The target was a bacterial polymerase beta nucleotidyltransferase domain-containing protein.

Target sequence: MNSDLSHETLIHRLQTFFVHNHEGIVCAYLYGSVARGEAHRDSDIDIAVLYVEEPPPTLDGLGLDLGSALEQYVGQPVDVAVLNRAPVDLVHRVLRDGQLLCDHNPSARIRFEVQARNAYFDLLPYLRQYRRVTRSSKP

Starting minibinder sequence: MTREELKEAMRDFLEKYRDDDGYPFDDDDELEELFDHFQYAVKTGYSDEDLKDMFKRFAGNIGPIPESEIYSFIKLLRAL

Backbone model:
């Protein structure tokens, strides 16, 4: 099995996977270092998925079965984040860095993305203030 | 109009309407990130209404921006 797929080939394989494996999925994203083109050979493939309904807090609902299926399909380690319960910071990173892999319900996806950005922007003044305080050395 | 020119026009536009307590976009990386979010939204099928609502919610951290100016910005963004 080739362990070093090219970026374009990896994207295409991931997109193909979600064409055939889309039960209950609104959309999915590639994000993290692979999406930014900054991956090392040890980097996991980071996948975020949004479901139509928030899945139960079981191993399946946490994305482990999907992660295992994706890993088997692409031949590389895959980590899945389920966006329905993800923290605001993680969702923001996905939307900032991410590349849309599939979009099975554009209206639901856009609604989610708008709400997530609104939540992040509501926090932005506080986050910037914290960043300035935590970066400052004592006078 | 180039991407960089429109991004700088966005910076000037945001500063024009910023309240004294409003969030300043004086960090180039933050401005770039904000502009990227709007470009992504255009590319992935957001309506003018969705883009306006996104911008109005964001403006709640800066100050009152007239809707007519938001729609003018959206037109320029779509023309890139």
């Amino acid at each position: 099995m080739n362990s070093d797929l090219s970026h374009e080939t990896l994207i295409h394989r991931l997109q193909t996977f979600f064409v055939h494996n889309h039960e209950g999925i609104v959309c999915a994203y590639l994000y993290g270092s692979v999406a930014r083109g900054e991956a090392h050979r040890d980097s996991d493939i980071d996948i975020a998925v949004l479901y139509v309904e928030e899945p139960p807090p079981t191993l399946d609902g946490l994305g482990l079965d999907l992660g295992s299926a994706l890993e088997q399909y692409v031949g590389q380690p895959v980590d899945v984040a389920v966006l329905n319960r993800a923290p605001v910071d993680l969702v923001h990173r996905v939307l900032r860095d991410g590349q849309l892999l599939c979009d099975h319900n554009p209206s639901a996806r856009i609604r989610f993305e708008v709400q997530a950005r609104n939540a992040y922007f509501d926090l932005l003044p506080y986050l910037r203030q914290y960043r300035r305080v935590t970066r400052s050395s004592k006078p | 109009m180039t991407r960089e020119e429109l991004k700088e026009a966005m910076r000037d536009f945001l500063e024009k309407y910023r309240d004294d307590d409003g969030y300043p976009f004086d960090d180039d990386d933050e401005l770039e990130e904000l502009f990227d979010h709007f470009q992504y939204a255009v590319k992935t099928g957001y309506s003018d209404e969705d883009l306006k609502d996104m911008f109005k919610r964001f403006a709640g951290n800066i100050g009152p921006i007239p809707e007519s100016e938001i729609y003018s910005f959206i037109k320029l963004l779509r023309a890139l």

All structures and binding outcomes described here were computed predictions, with no measured affinities behind them.

The first step was T44Y, in the binder's second helix, where the threonine lay against target L100 and made a backbone hydrogen bond to R109. The variant was expected to be a weaker binder than the starting sequence. The tyrosine touched target I110 instead, the pose shifted, and binder Y46 lost its contacts with target I110, E113 and R117. The larger ring probably did not fit the original arrangement.

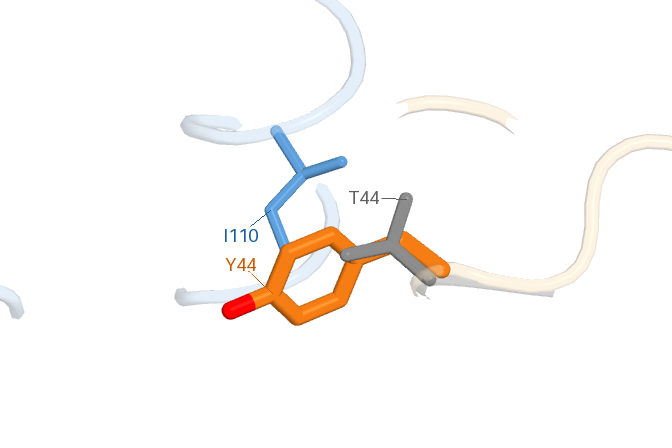
T44Y is shown with target I110, with the old side chain in gray, the new one in orange and the target in blue. In every panel, a dashed line is a polar contact in that particular model; only those that persist from model to model count as bonds in the text.

Step 2 combined Y23F+H37Q. In a binder loop, Y23 rested on target L124, P125 and R128, while H37 in helix 2 touched target L95 and R117 and hydrogen-bonded to the latter. Expected binding was essentially unchanged, and the starting design remained the parent sequence. F23 only grazed R128, but Q37 kept the bond to R117, which may have mattered more than the lost packing.

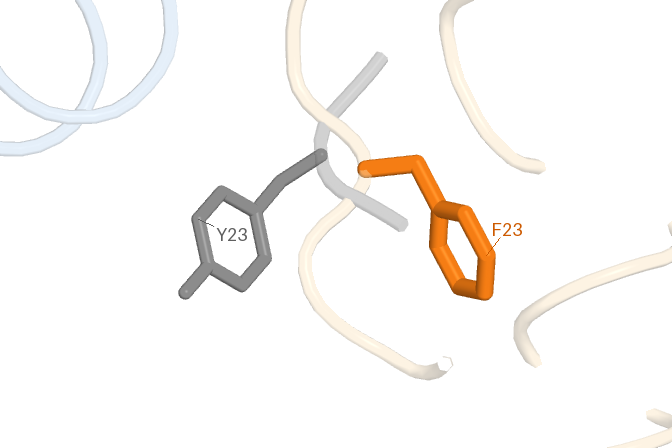
Y23F is shown, with no target residue near enough to be drawn.

Y23E+E33D, in step 3, replaced the same loop tyrosine along with a helix 2 glutamate that hydrogen-bonded to target H92 and lay against R96. A much weaker binder was expected, and no reliable pose emerged. Placing a charge beside target L124 and P125, shortening the acid at binder position 33, or both could have been responsible.

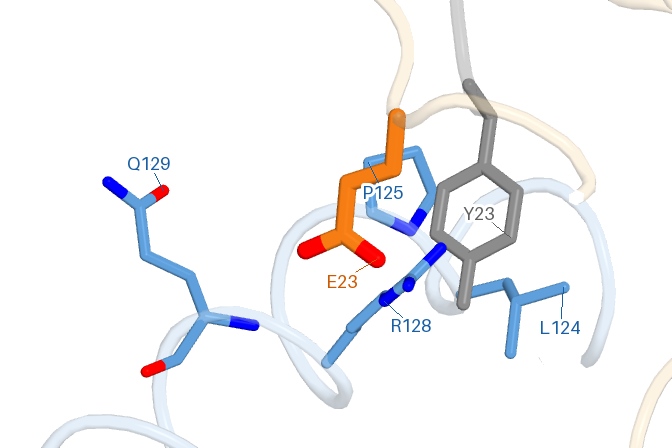
Y23E is overlaid on the parent's pose near target L124, P125, R128 and Q129.

Step 4 introduced D50G into the binder's third helix, at an aspartate that only brushed target I110. This variant was expected to bind far more weakly and could not be placed with confidence. So slight a contact did not explain the loss, although glycine may have destabilized the helix.

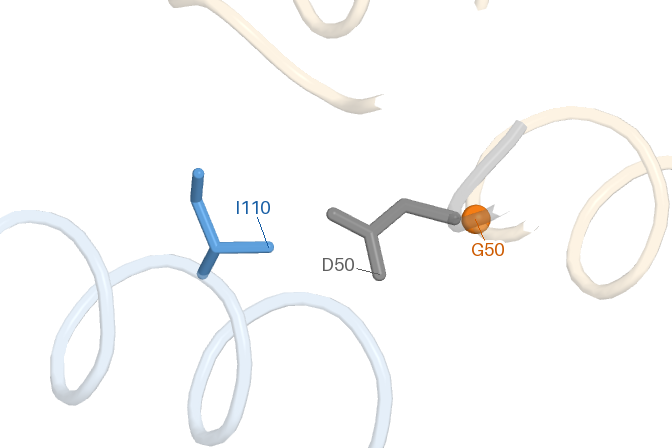
D50G is overlaid on the parent's pose beside target I110.

In step 5, Y40L replaced a helix 2 tyrosine that hydrogen-bonded to target R109 and E113 and also leaned on E113. The result was expected to be a much weaker binder, with no dependable pose. Leucine has no side-chain hydrogen-bonding group, which probably suited this polar patch poorly.

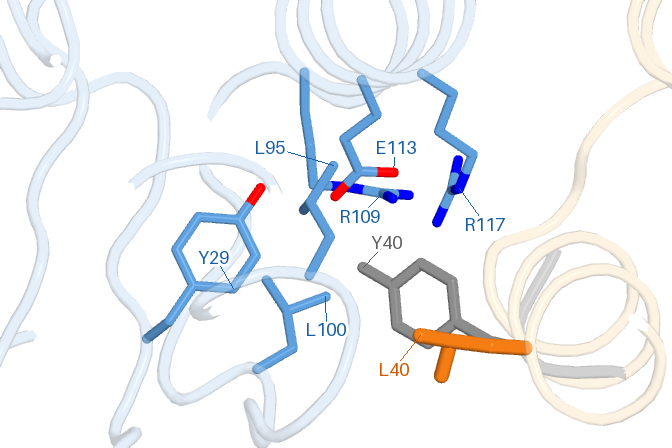
Y40L is overlaid on the parent's pose near target L95, L100, R109, E113 and R117.

N61M, in step 6, changed a helix 3 asparagine that had no consistent contact with the target. The variant was expected to bind about as well as the parent sequence and was not retained. Methionine found no lasting contact either, consistent with the neutral outcome.

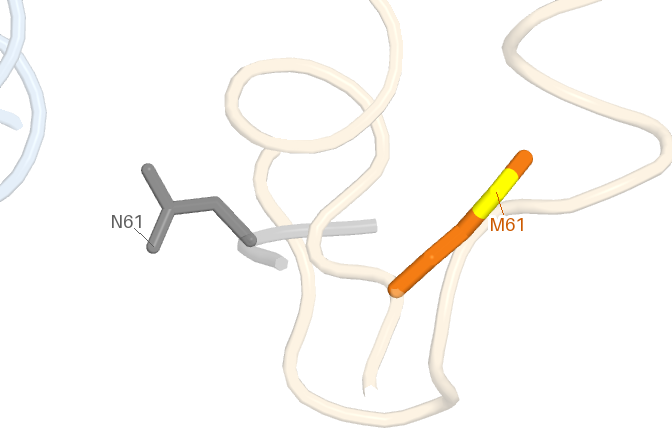
N61M is shown, with no target residue within drawing range.

Step 7 paired E33D+N61K, altering the glutamate that met target H92 and R96 and the asparagine that lacked a steady partner. Together they were expected to give a far weaker binder. In a shifted pose, D33 lay against target F121, and K61 touched target D122 and hydrogen-bonded to its backbone. Binder T44 and Y46 lost their hydrogen bonds to target R109, E113 and R117. The new contacts apparently did not compensate, but the effects of the two mutations could not be separated.

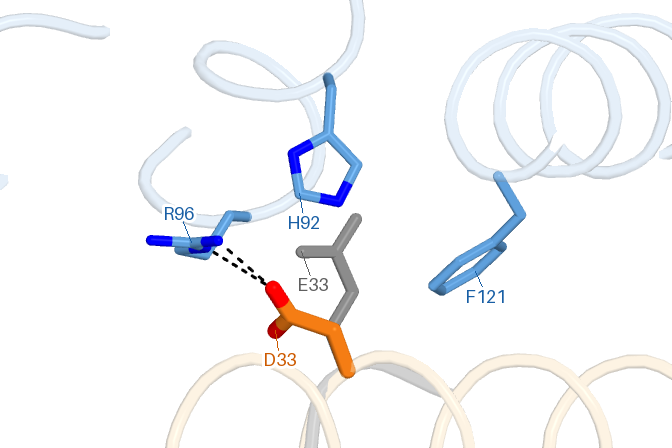
E33D is shown with target H92, R96 and F121.

Y40A+Y46L, in step 8, replaced two binder tyrosines. Y40 bonded to target R109 and E113, while Y46, in the loop after helix 2, sat against target I110 and hydrogen-bonded to E113 and R117. Expected binding fell sharply, and the pose was left uncertain. Neither new side chain could form hydrogen bonds, so this charged patch probably lost too many partners.

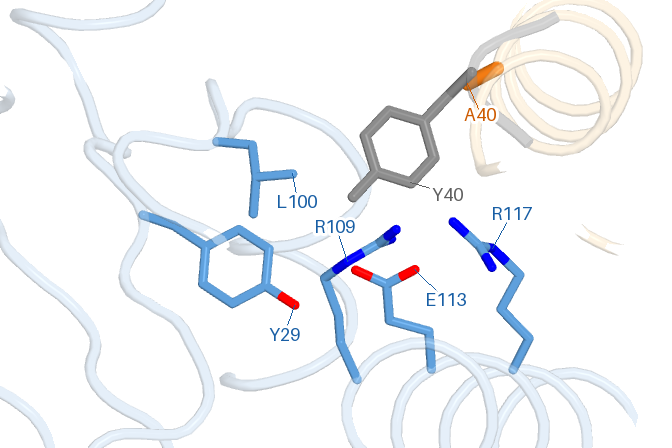
Y40A is overlaid on the parent's pose near target L100, R109, E113 and R117.

Step 9 made Y40N+G60Q, changing the tyrosine bonded to target R109 and E113 and a helix 3 glycine with no steady target contact. This design was expected to be a stronger binder and became the parent sequence. N40 hydrogen-bonded to the backbone of target L95 and R96, whereas Q60 only skimmed target D122. Binder E33 gained a salt bridge to target R96 and a hydrogen bond to Y120, and binder H37 came to rest on target H92. Unlike leucine, the short amide could trade the tyrosine's polar partners for new ones. Glutamine may also have steadied helix 3, so neither mutation could take sole credit.

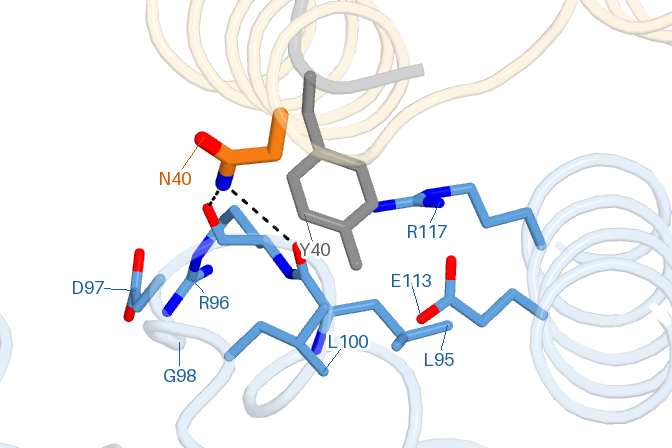
Y40N is shown with target residues including L95, R96, E113 and R117.

In step 10, A41F altered a helix 2 alanine in marginal contact with target R117. A far weaker binder was expected, and the variant had no trustworthy pose. The ring may have crowded R117 or disturbed the binder's own packing.

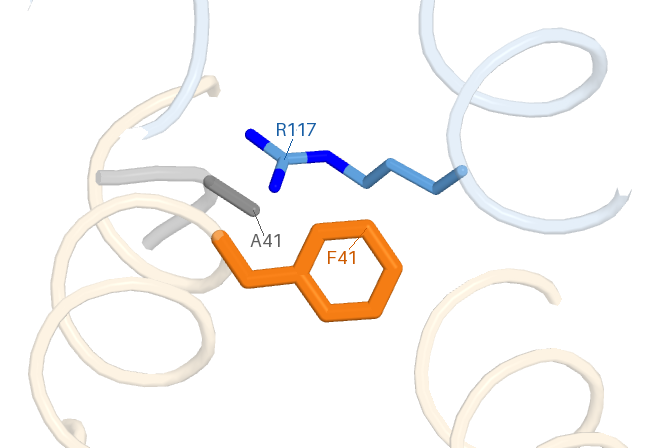
A41F is shown beside target R117.

Step 11 was P24G, at a loop proline whose backbone hydrogen-bonded to target R128. Expected binding stayed about level, and the parent sequence was kept. Glycine preserved the bond, as a main-chain interaction would allow, although binder D26 lost its salt bridge to R128.

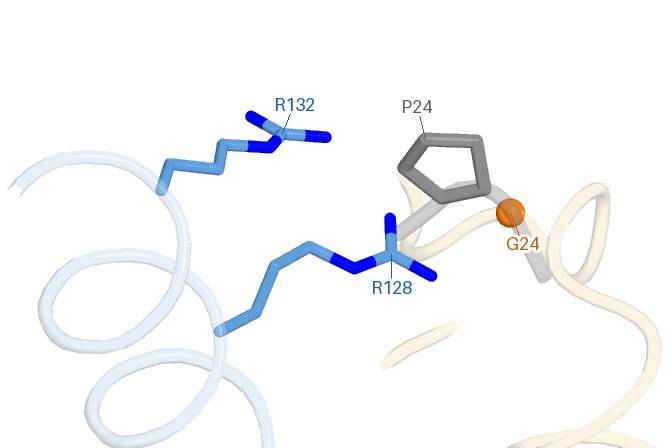
P24G is shown with target R128 and R132.

M54E, in step 12, replaced a helix 3 methionine that lay against target R117. The mutation was expected to make a much weaker binder, and no convincing pose was found. Although glutamate can pair with arginine, this site was also near target V114 and F121, where nonpolar packing was probably worth more than an opposite charge.

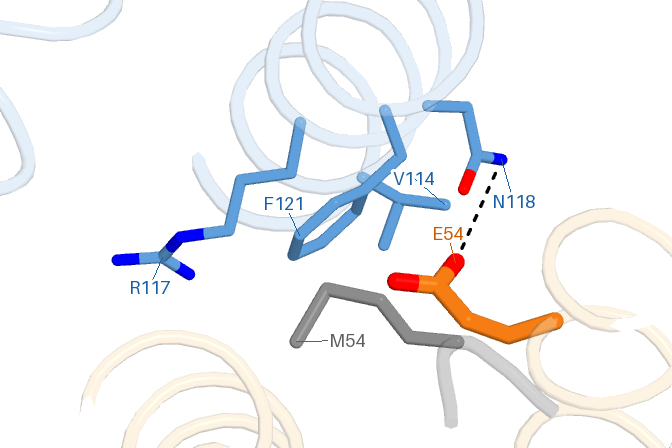
M54E is shown with target V114, R117, N118 and F121.

Step 13 introduced E33R, where the glutamate now touched target R96, formed a salt bridge with it and hydrogen-bonded to Y120. The variant was expected to be far weaker than the parent sequence, with its placement unresolved. Reversing the charge probably turned attraction to R96 into repulsion.

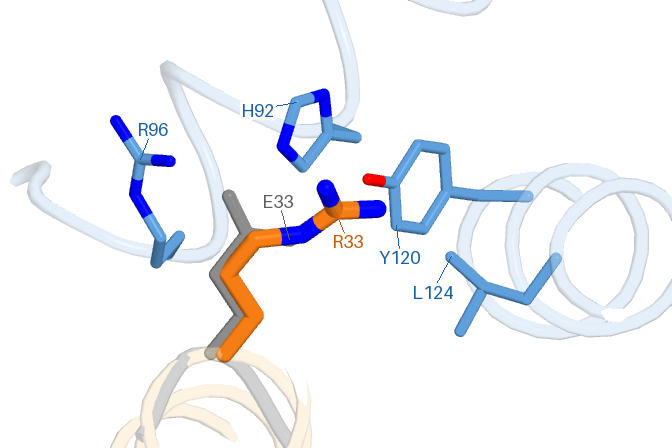
E33R is overlaid on the parent's pose near target H92, R96, Y120 and L124.

In step 14, L34F changed a helix 2 leucine that rested on target F121. A stronger binder was expected, and this design became the parent sequence. The phenylalanine contacted target Y120, F121, L124 and L127. Binder E33 also gained a salt bridge to target R131, and binder I62 reached target L124. The larger ring appeared to fill a hydrophobic patch that leucine had only partly covered.

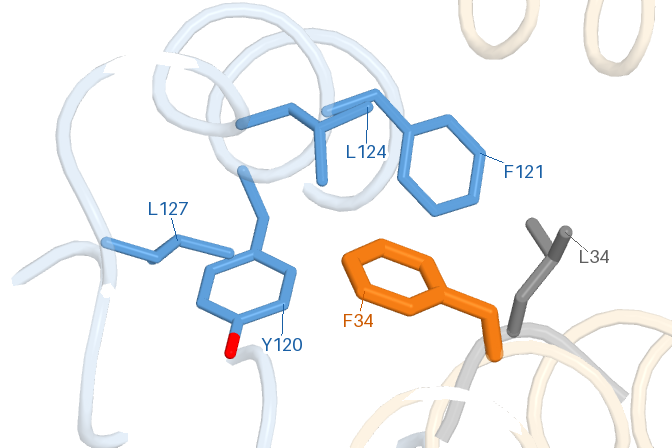
L34F is shown with target Y120, F121, L124 and L127.

Step 15 combined N40Y+N61E. Binder N40 bonded to the backbone of target L95 and R96, and N61 by now touched target P125. The pair was expected to yield a much weaker binder. Y40 recovered its bonds to target R109 and E113, and E61 lay against P125 and R128, but the pose moved and binder Y23 lost its contacts with target L124, P125 and R128. Giving up the backbone bonds or disturbing the loop's contacts may have contributed, though neither mutation was isolated.

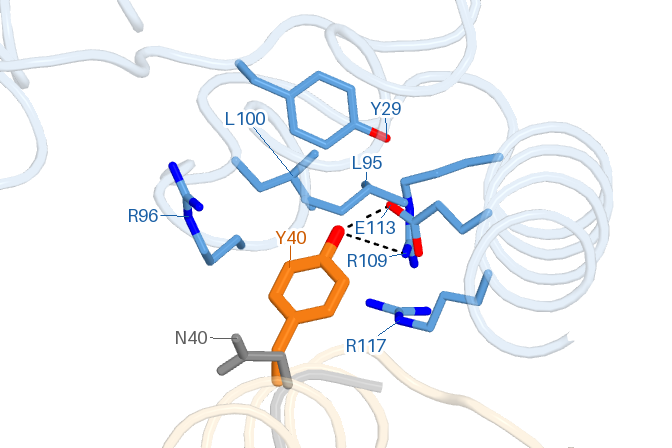
N40Y is shown with target residues including L95, R96, R109 and E113.

E33D+N40Y, in step 16, changed the same asparagine and the glutamate that now engaged target H92, R96, Y120 and R131. The variant was expected to be a weaker binder and was set aside. D33 retained only R96, while Y40 bonded to target R109 and E113 and touched V114 and R117. The pose shifted, separating binder F34 from target Y120 and binder P24 from target R128. Aspartate may have been too short to maintain the glutamate's network, but it was never tested alone.

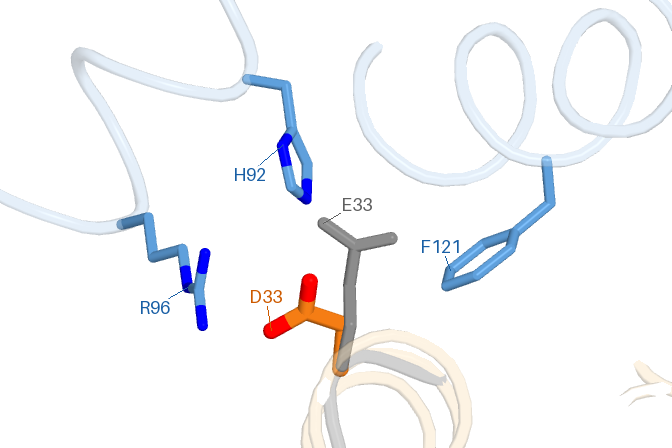
E33D is shown near target H92, R96 and F121.

The best design overall came from step 14 and carried L34F+Y40N+G60Q. It was expected to be a much stronger binder than the starting design, and its interface was modelled with confidence.

Final sequence: MTREELKEAMRDFLEKYRDDDGYPFDDDDELEEFFDHFQNAVKTGYSDEDLKDMFKRFAQNIGPIPESEIYSFIKLLRAL

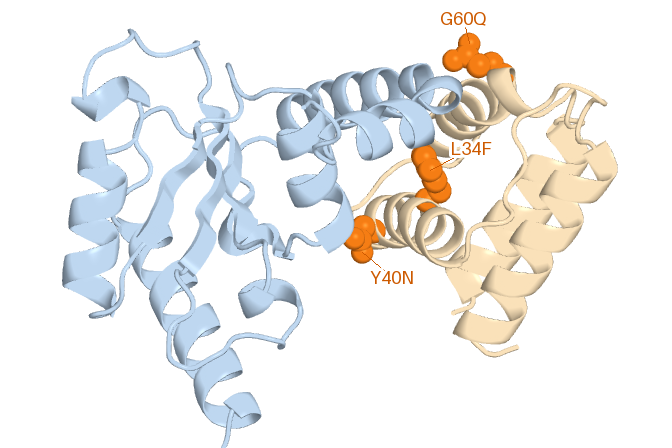
The final complex is shown with the target in pale blue, the binder in pale orange and the changed side chains as orange spheres.

For this target, the predictions favored hydrophobic coverage flanked by specific polar contacts. Phenylalanine at binder position 34 covered target Y120, F121, L124 and L127, supported by binder F38, M54 and F58 on target F121 and binder Y23, F25 and I62 on target L124. Position 33 favored glutamate, which reached target H92, R96, Y120 and R131, while binder D26 and E30 supplied further negative charge opposite target R128. Position 40 needed a hydrogen-bonding side chain, and the best design used asparagine to reach the backbone of target L95 and R96, together with binder Q60 bonding to target D122. Binder T44, Y46 and H37 provided polar partners for target R109, E113 and R117. Proline at binder position 24 was replaceable, and Y23F+H37Q and N61M were tolerated in the starting design.

The predictions disfavored bulky rings at binder positions 41 and 44, leucine at 40, glycine at 50, glutamate at 54 and arginine at 33. Every combination containing E33D or restoring Y40 also fared worse, as did replacing Y40 and Y46 together with nonpolar residues.